# Mutating a nanobody against a YheU family protein

The target is a YheU family protein from Simiduia: MIVIPPEQLPPETLQALIEEFVTRDGTDYGEQEVDLATKVTQLREQLRRKQVLIVYDLGAEQANLMTRETYQQQVEQLQAQAPD

The starting nanobody, numbered sequentially along its chain, is: QVQLVESGGGLVQAGGSLRLSCAVSGRPLRNYNMGWFRQAPGKEREFVAGISRDGKFTYVADSAKGRFTISRDNAKNSVYLQMDSLKPEDTALYYCAAAYVLELSGEGFAEHFDYWGQGTQVTVSS

Co-folded model of the target and the binder:
């Protein structure tokens, strides 16, 4: 796993990840109670505060957004499963 | 077990160049994200450079940007730190380290590294 700071991504790549993340949460036949632009703004603030991280999975060759809490759990799992 | 052995340290004049090598054995290098750390006497250990296991992502500390380059050769099970335009403040014991997680920012990196070499000394004279 690689943690990528938002400033290292091209702005359009970062925007696409943000939009995919917020749209995926609201695409399952539900209408959003908060509009997309507001969700994007909130997520950008969470990224700035490092409450949400950009995590690149080298095996899947994909970047995903996850909370710091989820990231920490995955780090602990990787370290506990590490071969000696 | 995975083992890391640094080499290529030595005495060099300011403005000179040096290439450090880290030989990885016991397990394939391709399994690991790799980093270089350094520690001068009386100072805290500093993360200097990192490279992802696939080689696509790198990090170099601000103190070394534009002067140091990290690379890897998975076929030779080796990681390199090319150090150019060396300064006396680069004098330190340099460590190679391996990890499953690499953060491309300077915070908390040492605790994510699971395996460490014994270090190679770099001394830069004025």
């Amino acid at each position: 796993m690689i943690v990528i700071p938002p400033e290292q991504l091209p702005p359009e790549t970062l925007q696409a990840l943000i939009e995919e993340f917020v749209t995926r949460d609201g695409t399952d036949y539900g209408e959003q109670e908060v509009d997309l632009a507001t969700k994007v703004t909130q997520l950008r603030e969470q990224l700035r505060r490092k409450q949400v991280l950009i995590v690149y999975d080298l095996g899947a060759e994909q970047a995903n957004l996850m909370t710091r809490e989820t990231y920490q759990q995955q780090v602990e799992q990787l370290q506990a499963q590490a071969p000696d | 077990q995975v083992q890391l052995v640094e080499s290529g340290g030595g005495l060099v004049q300011a403005g000179g160049s040096l290439r450090l090598s880290c030989a990885v054995s016991g397990r394939p290098l391709r399994n690991y994200n790799m980093g270089w750390f350094r520690q001068a006497p009386g100072k805290e250990r500093e993360f200097v450079a990192g490279i992802s296991r696939d080689g696509k992502f790198t990090y170099v500390a601000d103190s070394a940007k534009g002067r140091f380059t990290i690379s890897r050769d998975n076929a030779k099970n080796s990681v390199y730190l090319q150090m150019d335009s060396l300064k006396p403040e680069d004098t330190a014991l340099y460590y190679c380290a391996a990890a499953y997680v690499l953060e491309l920012s300077g915070e908390g990196f040492a605790e994510h590294f699971d395996y460490w070499g014994q270090g190679t000394q770099v001394t830069v004279s004025s």

All structures and effects described here come from a model's prediction and scoring of the interface, not from measurement.

## Asp54 to Asn

The nanobody's Asp54, in CDR2, only grazes target Leu58. What happens if it becomes Asn, losing its charge but keeping its shape?

The score is essentially unchanged, and the starting design remains the current lead. Asn54 makes the same glancing contact, which suggests that the charge matters little here.

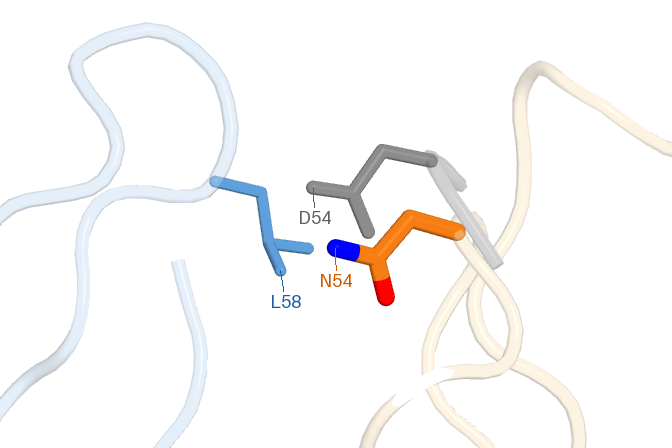
Asp54 to Asn beside target Leu58, with the old side chain in gray, the new one in orange and the target in blue. Here and below, any dashes link polar atoms that lie close in one sampled model; a bond that most other predictions lack is treated as absent in the text.

## Glu107 to Phe

Glu107, in the binder's CDR3, lies just within reach of target Lys50. How does an aromatic Phe fare in its place?

The mutation is expected to reduce affinity and is dropped. The model finds no reliable binding arrangement. A bulky, uncharged ring may be a poor neighbor for lysine, whose positive charge could attract the original acid.

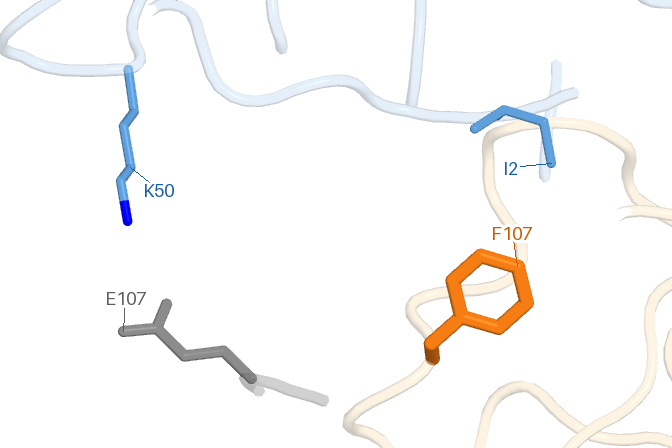
Glu107 to Phe, overlaid on the lead's pose, with target Ile2 and Lys50.

## Arg27 to Leu, Tyr100 to Phe and Glu107 to Gly

Arg27 in CDR1 rests against target Pro83. Tyr100 in CDR3 touches target Ala82 and Pro83 and hydrogen-bonds to target Met1, backbone to backbone, while Glu107 skims target Lys50. What follows from replacing them with Leu, Phe and Gly, respectively?

This variant is inferior by the score, and its placement is uncertain, so it is set aside. It removes two charges and a hydroxyl at once, and no single mutation can be blamed.

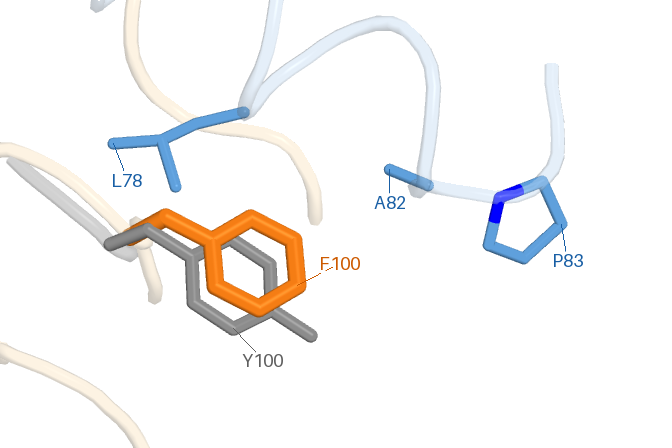
Tyr100 to Phe with target Leu78, Ala82 and Pro83.

## Phe57 to Val

Phe57 in CDR2 lies against target Ile2, Ile4, Tyr56 and Leu58. Can the smaller Val do the same job?

Affinity is expected to fall, and Phe stays. No convincing complex emerges. Valine is hydrophobic too, but is probably too short to cover the patch that the ring spans.

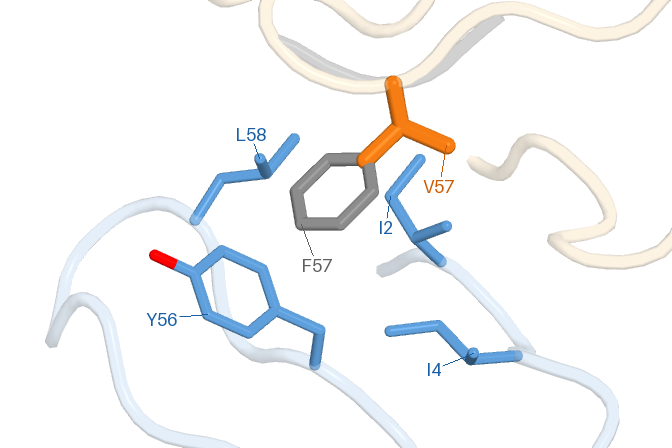
Phe57 to Val, overlaid on the lead's pose, with target Ile2, Ile4, Tyr56 and Leu58.

## Asp54 to Tyr

Asp54 sits at the margin of target Leu58. What would a large Tyr do there?

It proves inferior by the score and is discarded, with no dependable pose predicted. Since Asn was tolerated, size is a likelier cause than lost charge: the ring may crowd the target or disturb CDR2.

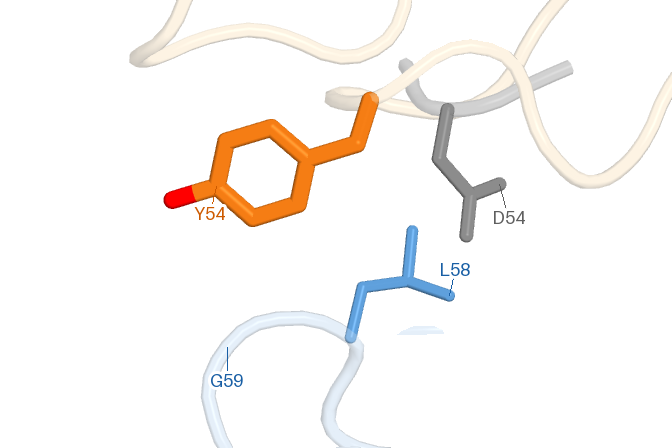
Asp54 to Tyr near target Leu58 and Gly59.

## Tyr100 to Leu

Tyr100 pairs its backbone with target Met1 and touches target Ala82 and Pro83. How does Leu compare?

This mutation is expected to enhance affinity, making the variant the current lead. Leu100 keeps the backbone bond and the Ala82 contact but lets go of Pro83, and binder Val101 loses its contact with target Tyr71. These changes do not explain the gain, though they suggest that the ring is dispensable.

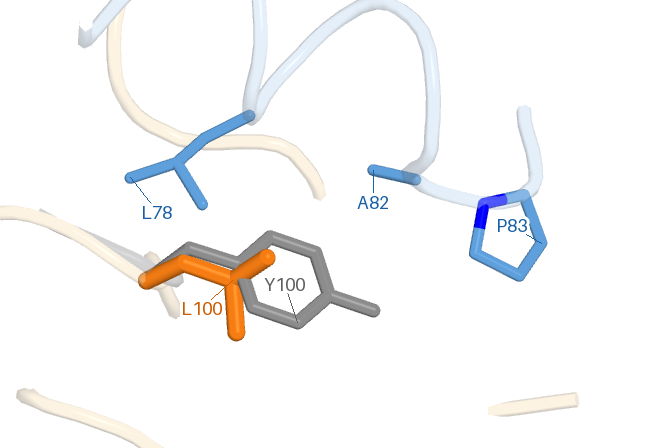
Tyr100 to Leu with target Leu78, Ala82 and Pro83.

## Asp114 to Leu

Asp114 in CDR3 brushes target Gln79 and Ala82. What if this acid becomes a hydrophobic Leu?

The variant is superior by the score and takes over as the current lead. Leu114 settles against Gln79. Binder Val101 regains target Tyr71 as binder Glu103 leaves it, and binder Leu104 packs against target Ile2. Leucine may suit this edge of the target's helix because it can cover the carbon portion of glutamine without having to shed water from a charge.

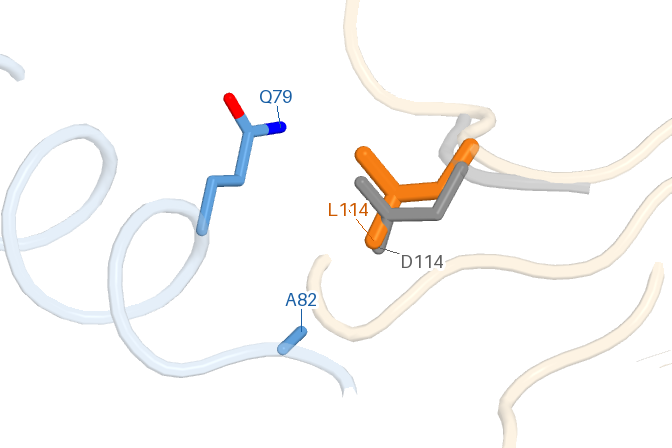
Asp114 to Leu with target Gln79 and Ala82.

## Val101 to Leu

Val101 in CDR3 nestles among target Met1, Tyr71 and Val75. What difference does Leu, one carbon larger, make?

A large reduction in affinity is expected, so Val is retained. The model can no longer place the binder with confidence. The space between the target's first strand and its helix probably fits valine closely, and valine's branching near the backbone may also favor an extended CDR3.

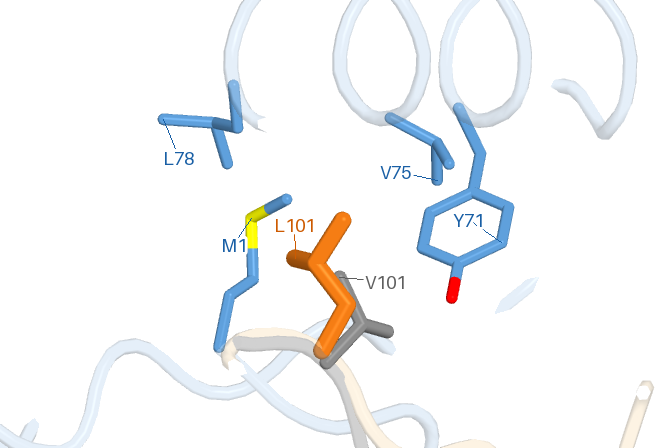
Val101 to Leu among target Met1, Tyr71, Val75 and Leu78.

## Asn31 to Arg

Asn31 in CDR1 has no consistent contact with the target. Does a long, positive Arg change anything?

The score hardly moves, and the lead keeps Asn. Arg31 finds no lasting partner either, so this position seems to lie outside the working interface.

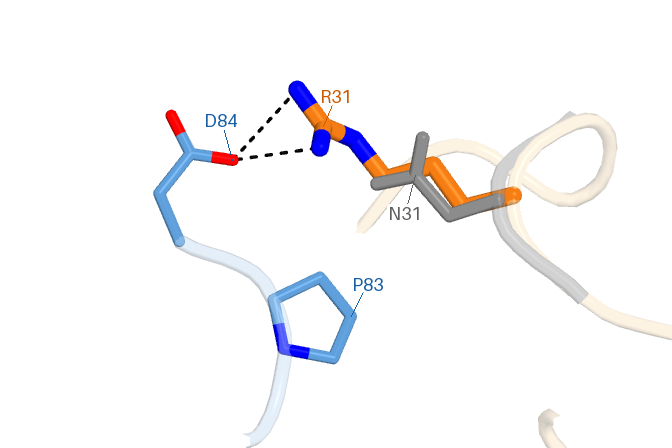
Asn31 to Arg with target Pro83 and Asp84.

## Leu100 to Tyr

In the current lead, Leu100 bonds to the backbone of target Met1 and touches target Leu78 and Ala82. What does restoring Tyr do, now that Leu114 is present?

The two versions are about level by the score, and Leu stays. Tyr100 makes the same contacts. Leucine's earlier advantage thus appears to depend on the surrounding sequence, while the backbone bond is common to both residues.

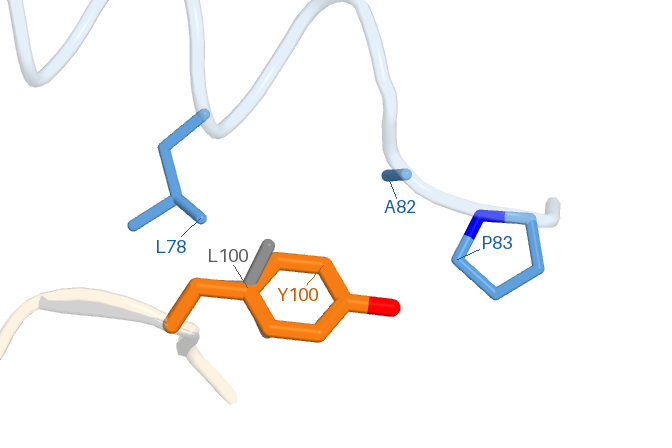
Leu100 to Tyr with target Leu78, Ala82 and Pro83.

## Asn33 to His, Glu107 to Asp and His112 to Asp

Asn33 in CDR1 lightly touches target Met1, Ile2 and Leu58. In CDR3, Glu107 has no stable partner at this stage, and His112 grazes target Tyr71, Val75 and Gln79. How do His33, Asp107 and Asp112 perform together?

The combination is expected to enhance affinity, and all three enter the current lead. His33 hydrogen-bonds to the backbone of Met1 and leans on Ile2, Asp107 forms a salt bridge with target Lys50, and Asp112 makes a backbone hydrogen bond with Gln79. Binder Glu103 also pairs with target Arg68.

Meanwhile, binder Ser52, Val101 and Leu102 lose their packing against target Leu58, Tyr71 and Ile2, respectively. The new polar contacts plausibly outweigh those losses, but the credit cannot be divided among the mutations.

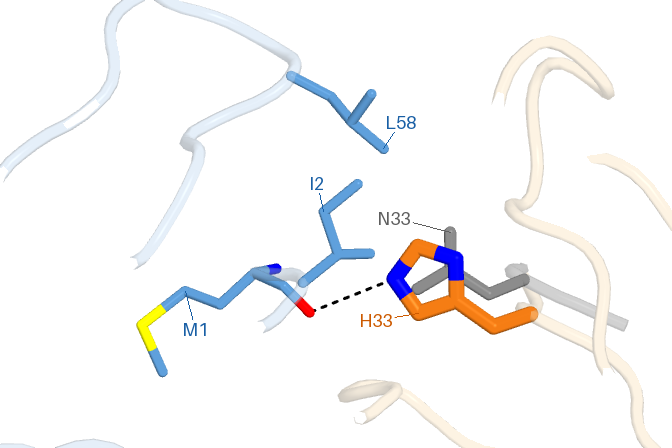
Asn33 to His with target Met1, Ile2 and Leu58.

## Arg53 to Ser, Thr58 to Ser and Glu103 to Val

In CDR2, Arg53 lies against target Leu58, and the binder's Thr58 just reaches target Gln8. Glu103 in CDR3 touches target Val3 and forms a salt bridge with target Arg68. What comes of two serines and a valine in their places?

By the score the variant is inferior, and it is not kept. Ser53 scarcely reaches Leu58, Ser58 has no regular contact, and Val103 keeps Val3 but cannot form the salt bridge. Binder Leu104 trades packing on target Pro5 for a backbone hydrogen bond with Gln8. Any of these losses could contribute.

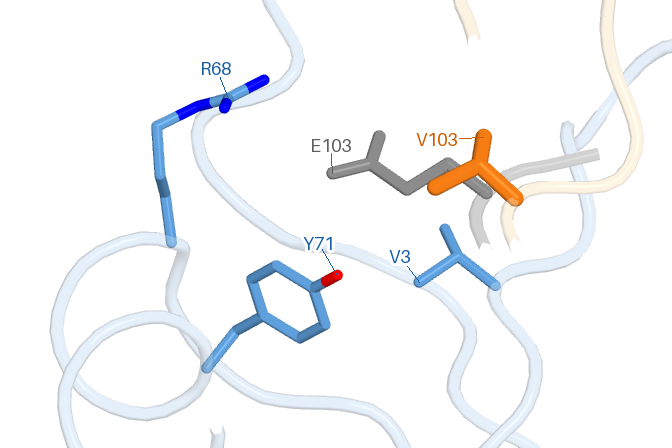
Glu103 to Val with target Val3, Arg68 and Tyr71.

## His33 to Phe and Val101 to Tyr

His33 bonds to the backbone of target Met1 and touches target Ile2, while Val101 sits against target Met1 and Val75. How does the interface respond to Phe and Tyr at these positions?

The pair is expected to reduce affinity sharply and is rejected. No trustworthy pose is found. Phe cannot make histidine's side-chain hydrogen bond, and Tyr is much larger than the Leu that already fared badly at 101. Both are plausible causes, and this variant cannot separate them.

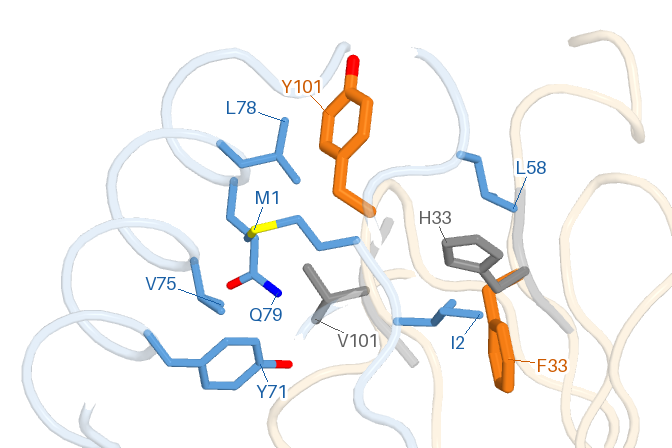
His33 to Phe and Val101 to Tyr, overlaid on the lead's pose, with target Met1, Ile2, Leu58, Tyr71, Val75, Leu78 and Gln79.

## Glu103 to Val and Asp112 to Leu

Glu103 contacts target Val3 and Arg68, and Asp112 has its backbone bond with target Gln79. What happens when both acids turn hydrophobic, as Val and Leu?

The result is superior by the score and becomes the current lead. Val103 keeps Val3 while giving up the Arg68 salt bridge, and Leu112 preserves the Gln79 bond. Binder Val101 recovers target Tyr71, and binder Leu104 again exchanges target Pro5 for a backbone bond with target Gln8.

Fewer charges beside this largely hydrophobic surface may help, although neither mutation is tested alone. Val103 also appeared alongside the two CDR2 serines, so that earlier decline may owe more to them, or to the absence of Leu112.

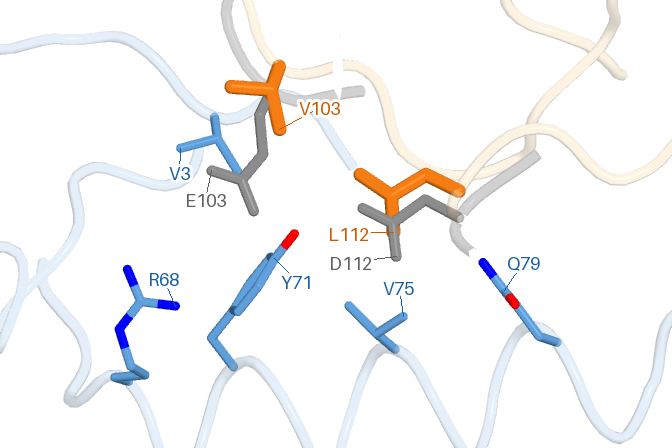
Glu103 to Val and Asp112 to Leu with target Val3, Arg68, Tyr71, Val75 and Gln79.

## Tyr59 to Trp

Tyr59 in CDR2 makes only faint contact with target Gln8. How does the broader ring of Trp fare?

The variant is far inferior by the score, and Tyr remains. The predicted complex becomes unreliable. So slight a contact does not explain the drop, though Trp might disturb the nanobody's own loop packing.

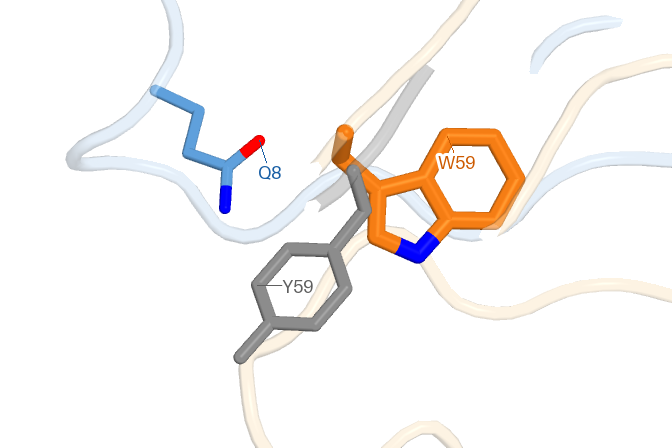
Tyr59 to Trp near target Gln8.

## Asp54 to Asn and Gly106 to Asp

Asp54 still skims target Leu58, and Gly106 in CDR3 has no persistent target contact. What is the effect of Asn at 54 together with Asp at 106?

Expected affinity is about the same, so the lead stands. Asn54 behaves as before, and Asp106 finds no partner. Binder Tyr59 now rests on target Gln8, while binder Asp107 loses its salt bridge with target Lys50. Either these shifts offset each other or neither matters much.

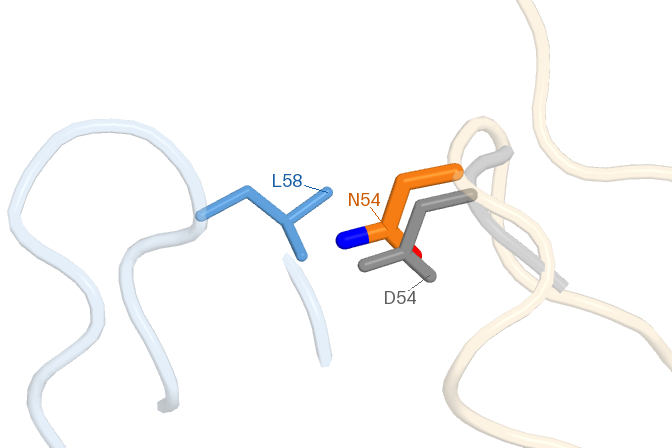
Asp54 to Asn beside target Leu58.

## Leu29 to Ile

Leu29 in CDR1 makes no sustained contact with the target. Does its isomer Ile behave differently?

The score shows no appreciable change, and Leu is kept. Ile29 also stays clear of the target, as might be expected of a conservative swap away from the interface.

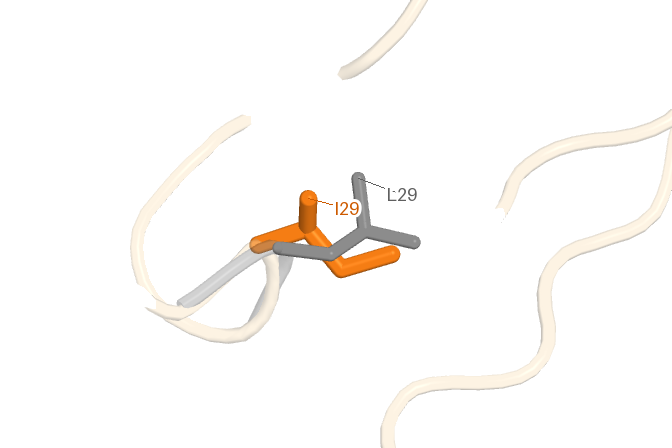
Leu29 to Ile, with no target residue close enough to be drawn.

## The resulting nanobody

The best design overall carries His33, Leu100, Val103, Asp107, Leu112 and Leu114. It is far superior to the start by the score, and its interface is predicted with confidence.

Its sequence is: QVQLVESGGGLVQAGGSLRLSCAVSGRPLRNYHMGWFRQAPGKEREFVAGISRDGKFTYVADSAKGRFTISRDNAKNSVYLQMDSLKPEDTALYYCAAALVLVLSGDGFAELFLYWGQGTQVTVSS

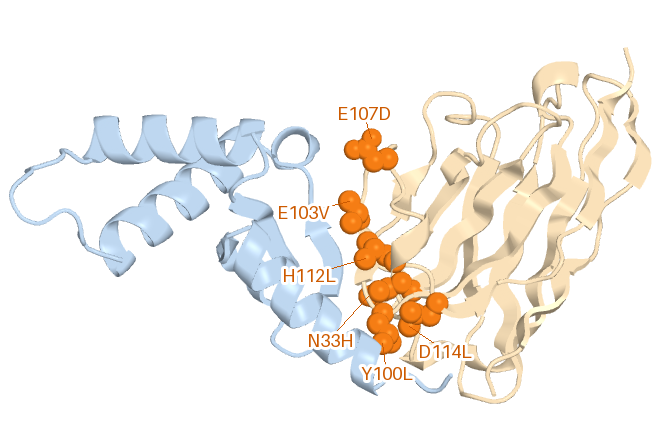
The final complex, with the target in pale blue, the binder in pale orange and side chains that differ from the start as orange spheres.

## What this target wants from a binder

The predictions favor a CDR3 that runs along the target's first strand, with binder positions 100, 102 and 104 bonding backbone to backbone with target Met1 and Val3. Position 101 favors a compact Val against target Met1, Tyr71 and Val75, whereas 100 accepts Leu or Tyr once Leu114 is present. Phe57 covers target Ile2, Tyr56 and Leu58, with binder Arg53 also resting on Leu58.

Near target Gln79, the predictions favor Leu over Asp at binder position 114. Val103 with Leu112 is supported only as a pair. His33 and Asp107, which reach target Met1 and Lys50, are likewise supported only as part of a group, and the salt bridge may be dispensable. Binder Arg27 and Tyr115 hold the target's tail at Pro83.

The changes to avoid are enlarging Val101, shrinking Phe57, and introducing Tyr at 54, Trp at 59 or Phe at 107. Even where a residue hardly touches this target, a bulkier replacement can lower predicted affinity.